# Nanobody design against a four helix bundle protein

The target is a four helix bundle protein from Candidatus Levybacteria.

Target sequence: MFRFRKFPVFQDSKRLHKEVIILTGNFPNKYYYLADQVRRSSLSVVLNIAEGSSKQSDKDFNRFIATALGSVDETITCIEIAKDLKLITEAKFSNFEKEYESVSKQLGGLSKYLKNRL

Starting nanobody, numbered sequentially along the chain: QVQLVESGGGLVQTGDSLRLSCAASGRTRDLLMMGWFRQAPGKERELVAAIYPAVDVTYYADFAKGRFTISRDNAKNMLYLRMSSLKPEDTAVYYCAAFFLIRIGGGREEDEYWGQGTQVTVSS

Modelled complex:
């Protein structure tokens, strides 16, 4: 099984989810809602790539990629809110932003590829 | 079908630069991704850098960032990897790879194509 699992976007999204778990591990209890939200959204990126890759049609696959892209935006927004609340540093936010921007660009490339096959 | 032929490997010194080339022939339209991978003795093959042709987006493994540059010449069907500030740990066989998305029951023979590899050896 050497399909999409070998692609850097899938491996990076998995690694970034793990990094989100670590990032949010020290949040005060009153911000647990934000920790939970960003953990779920970062996992959603991974799961939608995986599920989309199993679909029979390019159209269905692309629908899951679009959902993954939305989850990237949600994840970045949650991390930005954490920065605004002083739960994380500007440097930490900037690093996550750069990493998820790379994920977003790669998913955009996959989406364009799928559309060109339709 | 796609055939990939790497060239440009060799023996170099720590700190040197080297450019690898990959000539692609055959059906190269509708590529999802092309990339360079490497395999050191006794280690698993690992991604070095990749490019998504449709959007000209590049990706680099952490060890390659700032030192290596992937590029593609669409007119010549060439993929390049320019490596600078080479270290002994960069010693490996470097492979060019091309990836197409397959479908379950889709009739494609392979979803990935690989070159034979080119050896890069960086002396300490």
């Amino acid at each position: 099984m050497f399909r999409f699992r070998k692609f850097p976007v899938f491996q990076d999204s998995k690694r970034l989810h793990k990094e989100v778990i670590i990032l949010t591990g020290n949040f005060p209890n009153k911000y647990y809602y934000l920790a939970d939200q960003v953990r779920r959204s970062s996992l959603s990126v991974v799961l939608n790539i995986a599920e989309g890759s199993s679909k029979q049609s390019d159209k269905d696959f692309n629908r899951f990629i679009a959902t993954a892209l939305g989850s990237v935006d949600e994840t970045i927004t949650c991390i930005e809110i954490a920065k605004d609340l002083k739960l994380i540093t500007e440097a930490k936010f900037s690093n996550f932003e750069k990493e998820y921007e790379s994920v977003s660009k790669q998913l955009g490339g996959l989406s364009k590829y799928l559309k060109n096959r339709l | 079908q796609v055939q990939l032929v790497e060239s440009g490997g060799g023996l170099v010194q720590t700190g040197d630069s080297l450019r690898l080339s990959c000539a692609a022939s055959g059906r190269t339209r509708d590529l999802l991704m092309m990339g360079w991978f490497r395999q050191a003795p006794g280690k698993e093959r690992e991604l070095v850098a990749a490019i998504y042709p449709a959007v000209d987006v590049t990706y680099y493994a952490d060890f390659a960032k700032g030192r290596f540059t992937i590029s593609r010449d669409n007119a010549k069907n060439m993929l390049y990897l320019r490596m600078s500030s080479l270290k002994p740990e960069d010693t490996a066989v470097y492979y060019c790879a091309a990836f197409f998305l397959i479908r379950i029951g889709g009739g494609r023979e392979e979803d990935e194509y690989w070159g034979q590899g080119t050896q890069v050896t960086v002396s300490s």

All structures and binding effects described here are predicted by computation, and none has been measured.

## The binder's CDR2 and neighboring loops

The first mutant carries two CDR2 swaps, Tyr52 to Arg and Val55 to Ala. The starting design, our current lead, has no reliable placement on the target, so neither old residue has known partners. The mutant ranks lower. Its placement is also uncertain, leaving no contacts to explain why.

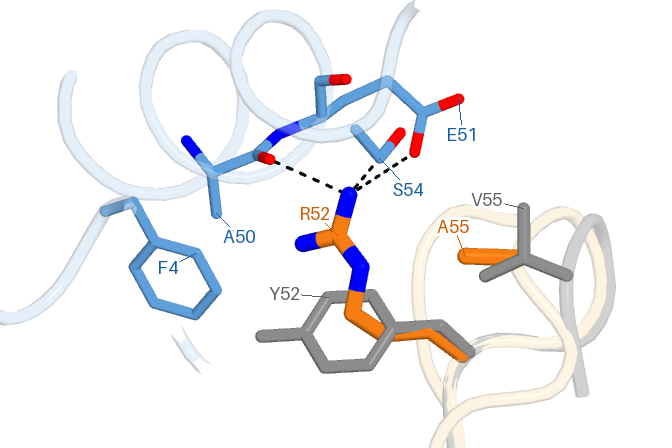
Tyr52 to Arg and Val55 to Ala near target Phe4, Glu51 and Ser54, with old side chains gray, new ones orange and target residues blue. In every panel, a dashed line is a polar contact in that particular model; a bond that most other predictions lack is treated as absent in the text.

Tyr52 to Arg is next paired with Tyr59 to Asn, replacing two CDR2 rings of unknown role. This is a poorer predicted binder, again without a dependable pose. Losing aromatic surface may hurt, but the two swaps cannot be separated.

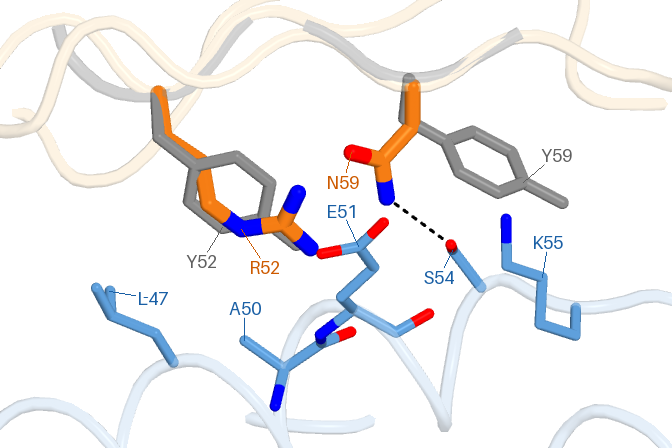
Tyr52 to Arg and Tyr59 to Asn near target Leu47, Glu51 and Lys55.

Val57 to Ala shortens another CDR2 side chain with no established contacts. The swap is predicted to weaken binding. The pose stays unresolved, so the cause is unclear.

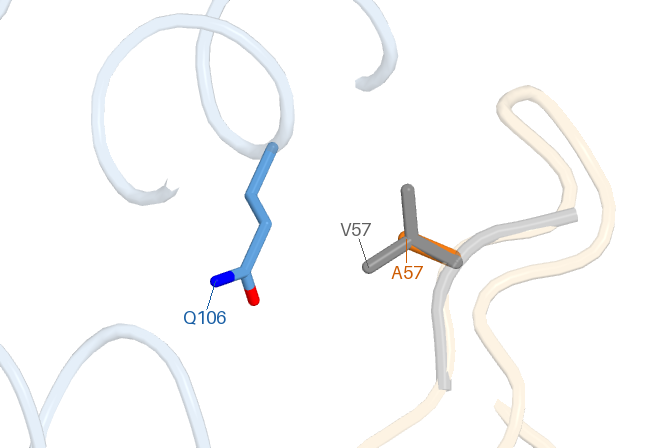
Val57 to Ala near target Gln106.

Val57 to Tyr, with Leu101 to Tyr in CDR3, puts rings at two sites whose partners are unknown. The mutant ranks lower, and it too fails to settle on the target.

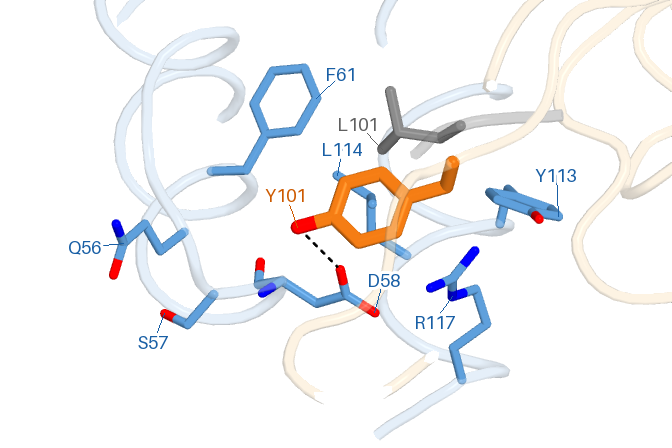
Leu101 to Tyr near target Phe61, Tyr113 and Arg117.

In CDR1, Leu32 to Lys gives a charge to a hydrophobic position with no assigned contacts. It is predicted to impair binding. Lysine is costly to bury, but without a trustworthy pose that explanation is a guess.

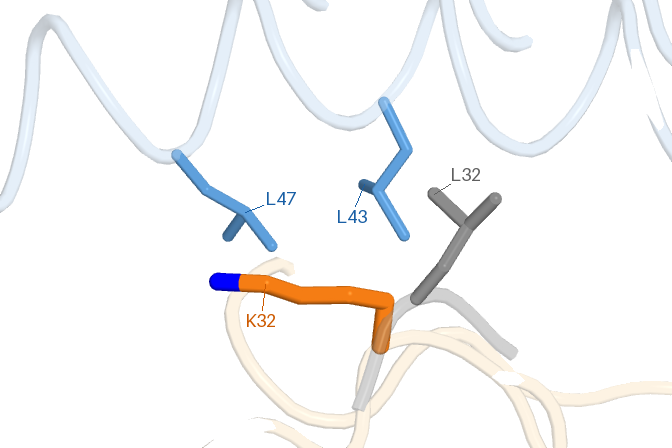
Leu32 to Lys near target Leu43 and Leu47.

Pro53 to Val replaces a CDR2 proline whose surroundings are likewise uncertain. This mutant ranks higher and becomes the current lead, and its interface can now be read. Val53 itself has no consistent contact with the target. Proline restricts the backbone, so removing it may let the loop take a more suitable shape.

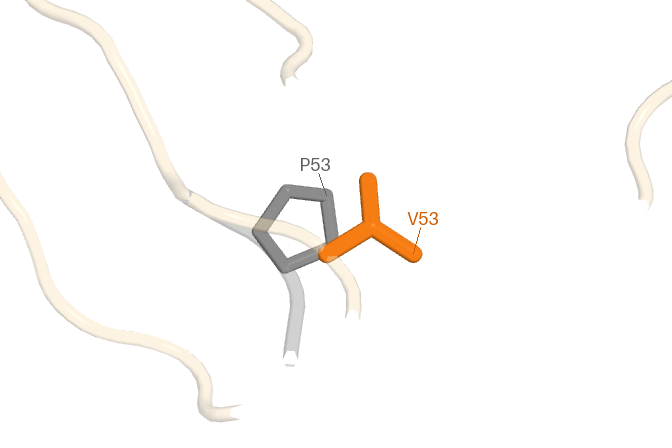
Pro53 to Val, with no target residue close enough to draw.

## The loops along the target's C-terminal helix

Two CDR3 swaps follow, Leu101 to Trp and Asp111 to Gln. Leu101 rests against target Phe2, Phe61 and Tyr113, with a backbone hydrogen bond to target Arg117, while Asp111 only grazes target Arg3. The pair is predicted to diminish binding.

Trp101 touches target Phe7, Phe61 and Tyr113 and adds a backbone bond to Tyr113, and Gln111 has no lasting partner. The pose shifts: binder Arg108 gains bonds to the target backbone, but binder Arg103 leaves target Gln56 and Ser57. Tryptophan may be too bulky here, though the other swap could also be responsible.

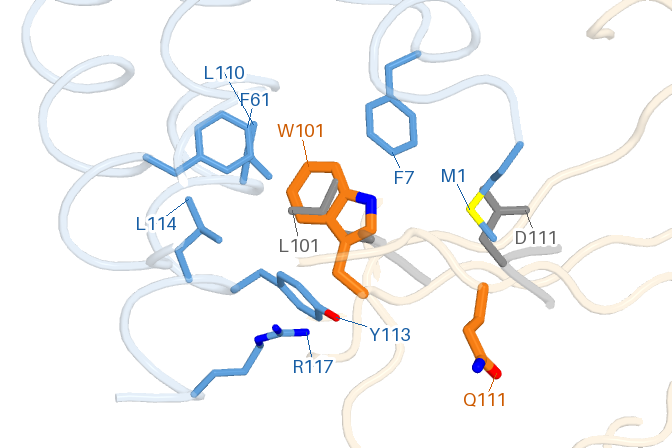
Leu101 to Trp and Asp111 to Gln with target Met1, Phe7, Phe61 and Tyr113.

Val55 to Asn comes with Arg103 to Tyr. Val55 lies against target Gly109 and Lys112. Arg103, in CDR3, hydrogen bonds to the backbone of target Lys55 and Gln56 and forms a salt bridge with target Asp58, but also sits near the positive target Arg117. The mutant is a far better predicted binder and takes over as the current lead.

Asn55 stays on target Gly109 and hydrogen bonds to the backbone of target Lys105, while Tyr103 leans on target Gln56. Binder Ala54 gains a backbone bond to target Lys112 and contact with Tyr113, and binder Val57 meets target Gln106. Better seating of CDR2 and relief of charge repulsion are both plausible reasons, apparently outweighing the lost salt bridge.

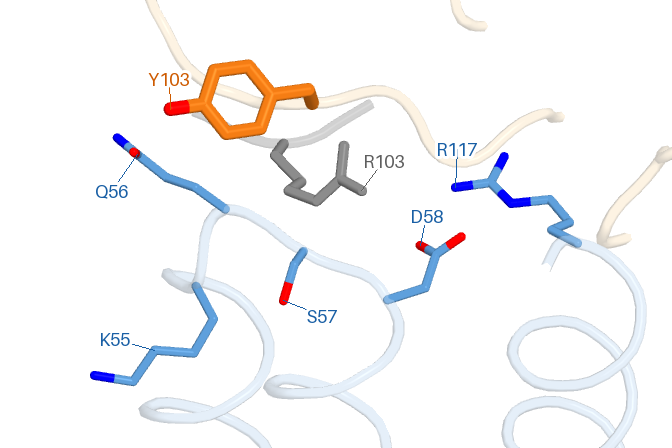
Arg103 to Tyr with target Gln56, Asp58 and Arg117.

## CDR2 around target Gln106 and Gly109

The next mutant combines Tyr52 to Lys and Tyr59 to Phe. Tyr52 covers target Gln106 and Gly109 and hydrogen bonds to Gln106. Tyr59 touches target Pro8, Asp12 and Gln106 and hydrogen bonds to Asp12. The mutant ranks far lower and no longer has a reliable pose. Glycine leaves a helix surface open to a flat ring, which flexible lysine probably replaces poorly. Phe59 also lacks the bonding hydroxyl, so the blame may be shared.

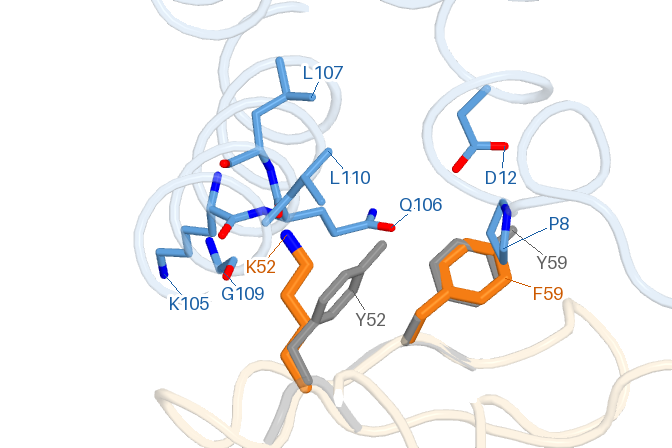
Tyr52 to Lys and Tyr59 to Phe with target Pro8, Asp12, Gln106 and Gly109.

Val57 to Ala returns, now with Glu109 to Val in CDR3. Val57 contacts target Lys105 and Gln106, whereas Glu109 has no steady partner. Predicted binding is essentially unchanged, and the current lead stays. Ala57 keeps both contacts and Val109 makes none. The pose shifts, with binder Tyr52 reaching target Phe7 and Val9 and binder Tyr59 losing its bond to target Asp12. Alanine seems adequate in this setting, although it ranked lower in the starting design.

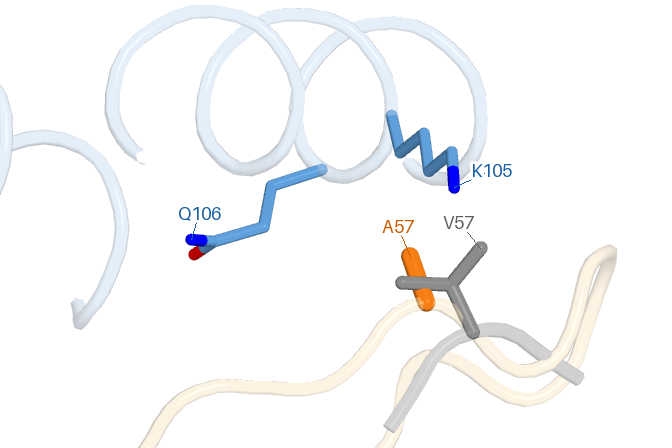
Val57 to Ala with target Lys105 and Gln106.

Asn55 to Leu is joined by Phe99 to Tyr in CDR3. Asn55 bonds to the backbone of target Lys105 and touches Gly109, and Phe99 has no persistent contact. Together the swaps are predicted to weaken binding sharply. Leu55 sits on target Gly109 and Lys112, as valine did, but cannot make the hydrogen bond. Binder Ala54 loses its bond to target Lys112 too. Tyr99 reaches target Phe7, which apparently does not compensate.

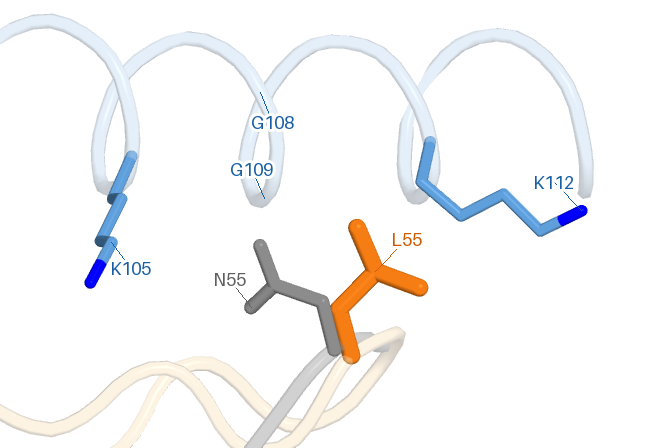
Asn55 to Leu with target Lys105, Gly109 and Lys112.

Another mutant pairs Asn55 to Glu with Glu112 to Met in CDR3. Asn55 has the same partners as before, and Glu112 has no stable ones. Here the design is a much poorer predicted binder. Glu55 touches target Gly109 and Lys112, Met112 stays unengaged, and the same two hydrogen bonds disappear.

Asparagine's amide can donate a hydrogen bond to a backbone carbonyl, which valine, leucine and charged glutamate side chains cannot. This probably helps hold CDR2 in place, though no mutant changes position 55 alone.

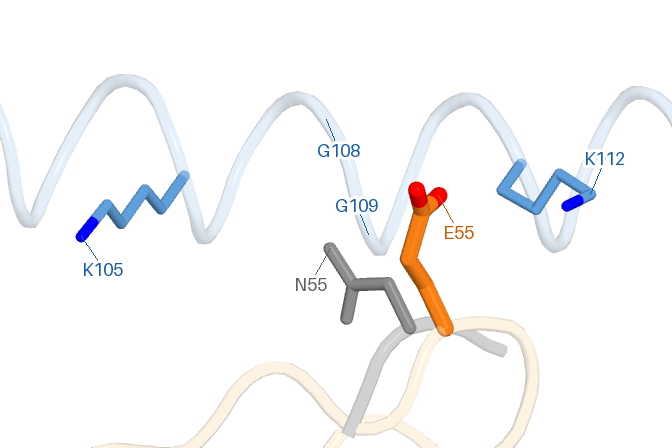
Asn55 to Glu with target Lys105, Gly109 and Lys112.

## Around target Phe61 and Tyr113

Arg108 to Met alters a CDR3 residue that has no regular contact in the current lead. The mutant ranks about level and is not carried forward. In a shifted pose, Met108 lies against target Phe4, Ser53 and Phe61 and forms a backbone-to-backbone bond with Ser53, while binder Glu110 meets target Phe7. Extra contacts do not guarantee a better prediction.

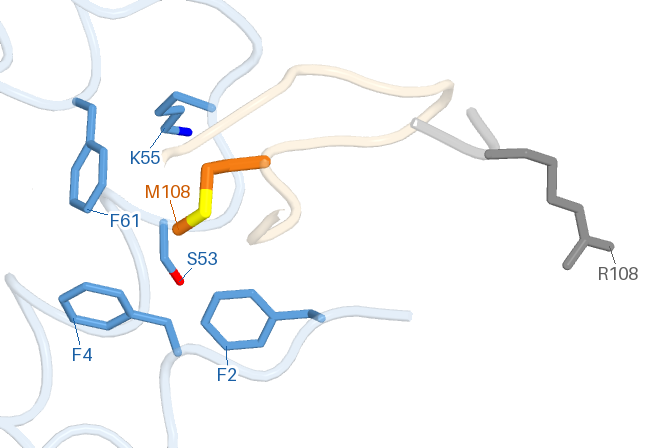
Arg108 to Met with target Phe4, Ser53 and Phe61.

Ala54 to Tyr enlarges a CDR2 residue that touches target Lys112 and Tyr113 and bonds to Lys112 through its backbone. The swap is predicted to impair binding. Tyr54 keeps both neighbors and reaches target Asn116, but the backbone bond is gone. A small side chain likely lets the loop approach closely enough to form it.

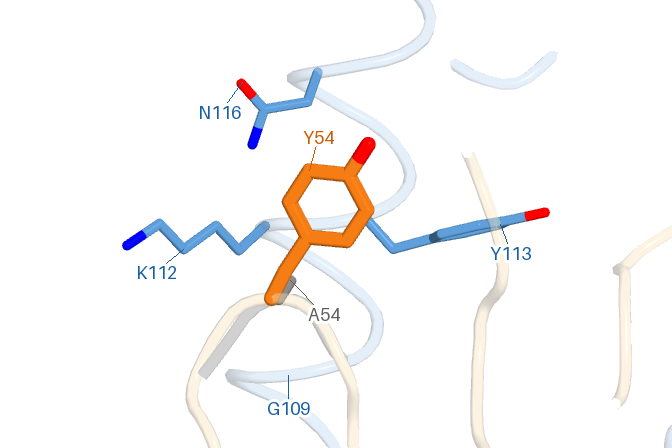
Ala54 to Tyr with target Lys112, Tyr113 and Asn116.

Phe100 to Leu and Leu101 to Phe move a ring one place along CDR3. Phe100 just brushes target Tyr113. Leu101 contacts target Phe61 and Tyr113, with backbone bonds to Tyr113 and Arg117. The exchange is predicted to boost binding, and this mutant becomes the current lead.

Leu100 remains marginal, whereas Phe101 keeps those interactions and also reaches target Leu110 and Leu114. Binder Arg108 now touches target Phe61 and bonds to the backbone of Ser53 and Lys55, while binder Tyr59 lets go of target Asp12. Fuller filling of the hydrophobic patch is the likely reason, although neither swap is tested alone.

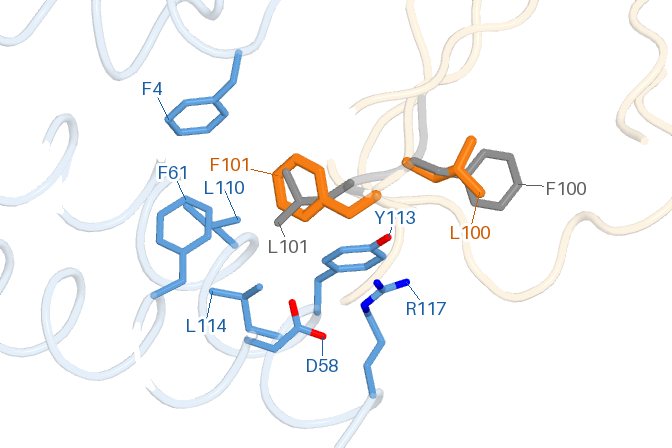
Phe100 to Leu and Leu101 to Phe with target Phe61, Leu110, Tyr113 and Leu114.

Phe101 to Leu is then combined with Glu112 to Pro. Phe101 occupies the patch just described, and Glu112 now touches target Met1 and bonds to the backbone of target Phe2. The mutant ranks lower. Leu101 contacts only target Phe7 and Tyr113 and loses the bond to Arg117, while Pro112 has no steady contact. Either the emptier patch or the looser hold on the target's N-terminus could account for this.

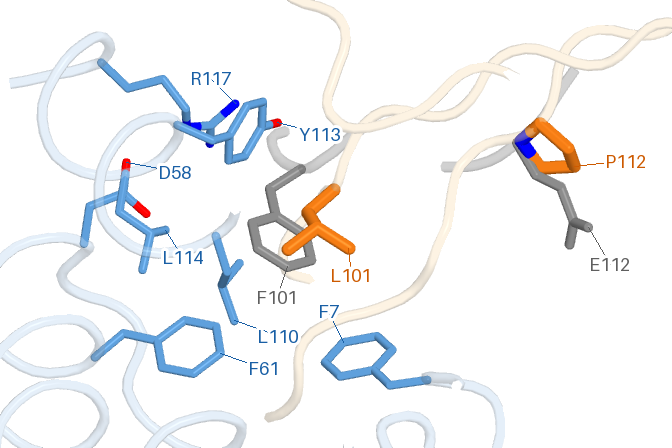
Phe101 to Leu and Glu112 to Pro with target Phe7, Phe61 and Tyr113.

Leu32 to Tyr accompanies Phe101 to Met. Leu32 nestles against target Phe7, Leu110 and Tyr113, sharing the latter two with Phe101. These swaps are predicted to diminish binding greatly. Tyr32 keeps the same partners, and Met101 retains most of its own, trading target Leu114 for Phe7. Binder Met33 and Phe99 both lose target Phe7. A larger residue at 32 may crowd the patch, or methionine may fill it less snugly, but the contacts do not fully explain so large a drop.

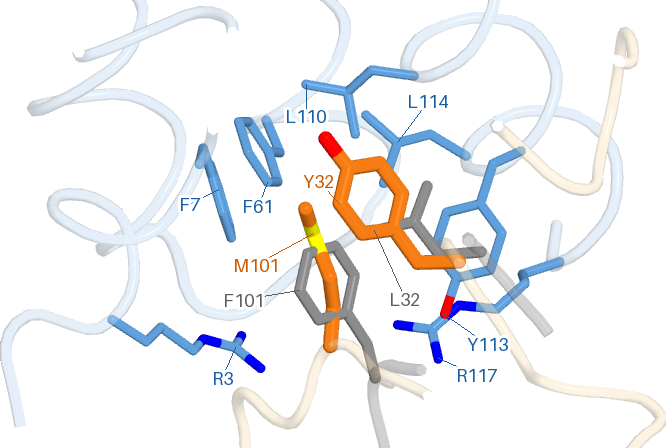
Leu32 to Tyr and Phe101 to Met with target Phe7, Phe61, Leu110 and Tyr113.

## What this target wants from a binder

The best design carries Pro53 to Val, Val55 to Asn, Phe100 to Leu, Leu101 to Phe and Arg103 to Tyr. It ranks far higher than the start and has a confidently predicted interface.

Final sequence: QVQLVESGGGLVQTGDSLRLSCAASGRTRDLLMMGWFRQAPGKERELVAAIYVANDVTYYADFAKGRFTISRDNAKNMLYLRMSSLKPEDTAVYYCAAFLFIYIGGGREEDEYWGQGTQVTVSS

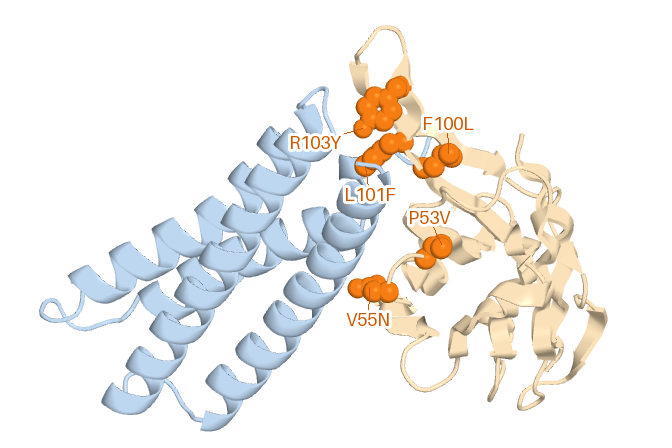
The final complex, with the target pale blue, the binder pale orange and side chains that differ from the start as orange spheres.

The predictions favor well-fitted hydrophobic side chains on the patch formed by target Phe7, Phe61, Leu110, Tyr113 and Leu114. Binder Leu32 and Phe101 cover it, helped by Met33 and Phe99. Mutants with Lys or Tyr at 32, or Trp, Tyr or Met at 101, all rank lower, though most carry a second swap.

Along target Lys105 to Lys112, they favor a close-lying CDR2, with tyrosine at 52, valine over proline at 53, a small residue at 54 and a short hydrogen bond donor at 55. Position 57 appears more tolerant once the loop is seated.

At the edges, binder Tyr103 ends up hydrogen bonded to target Asp58, Arg108 bonds to the backbone of target Ser53 and Lys55, and Glu110 and Glu112 hold the target's N-terminus. Overall, the predictions argue against adding bulk or charge at the cost of CDR2's hydrogen bonds and, more tentatively, against placing a positive charge beside target Arg117.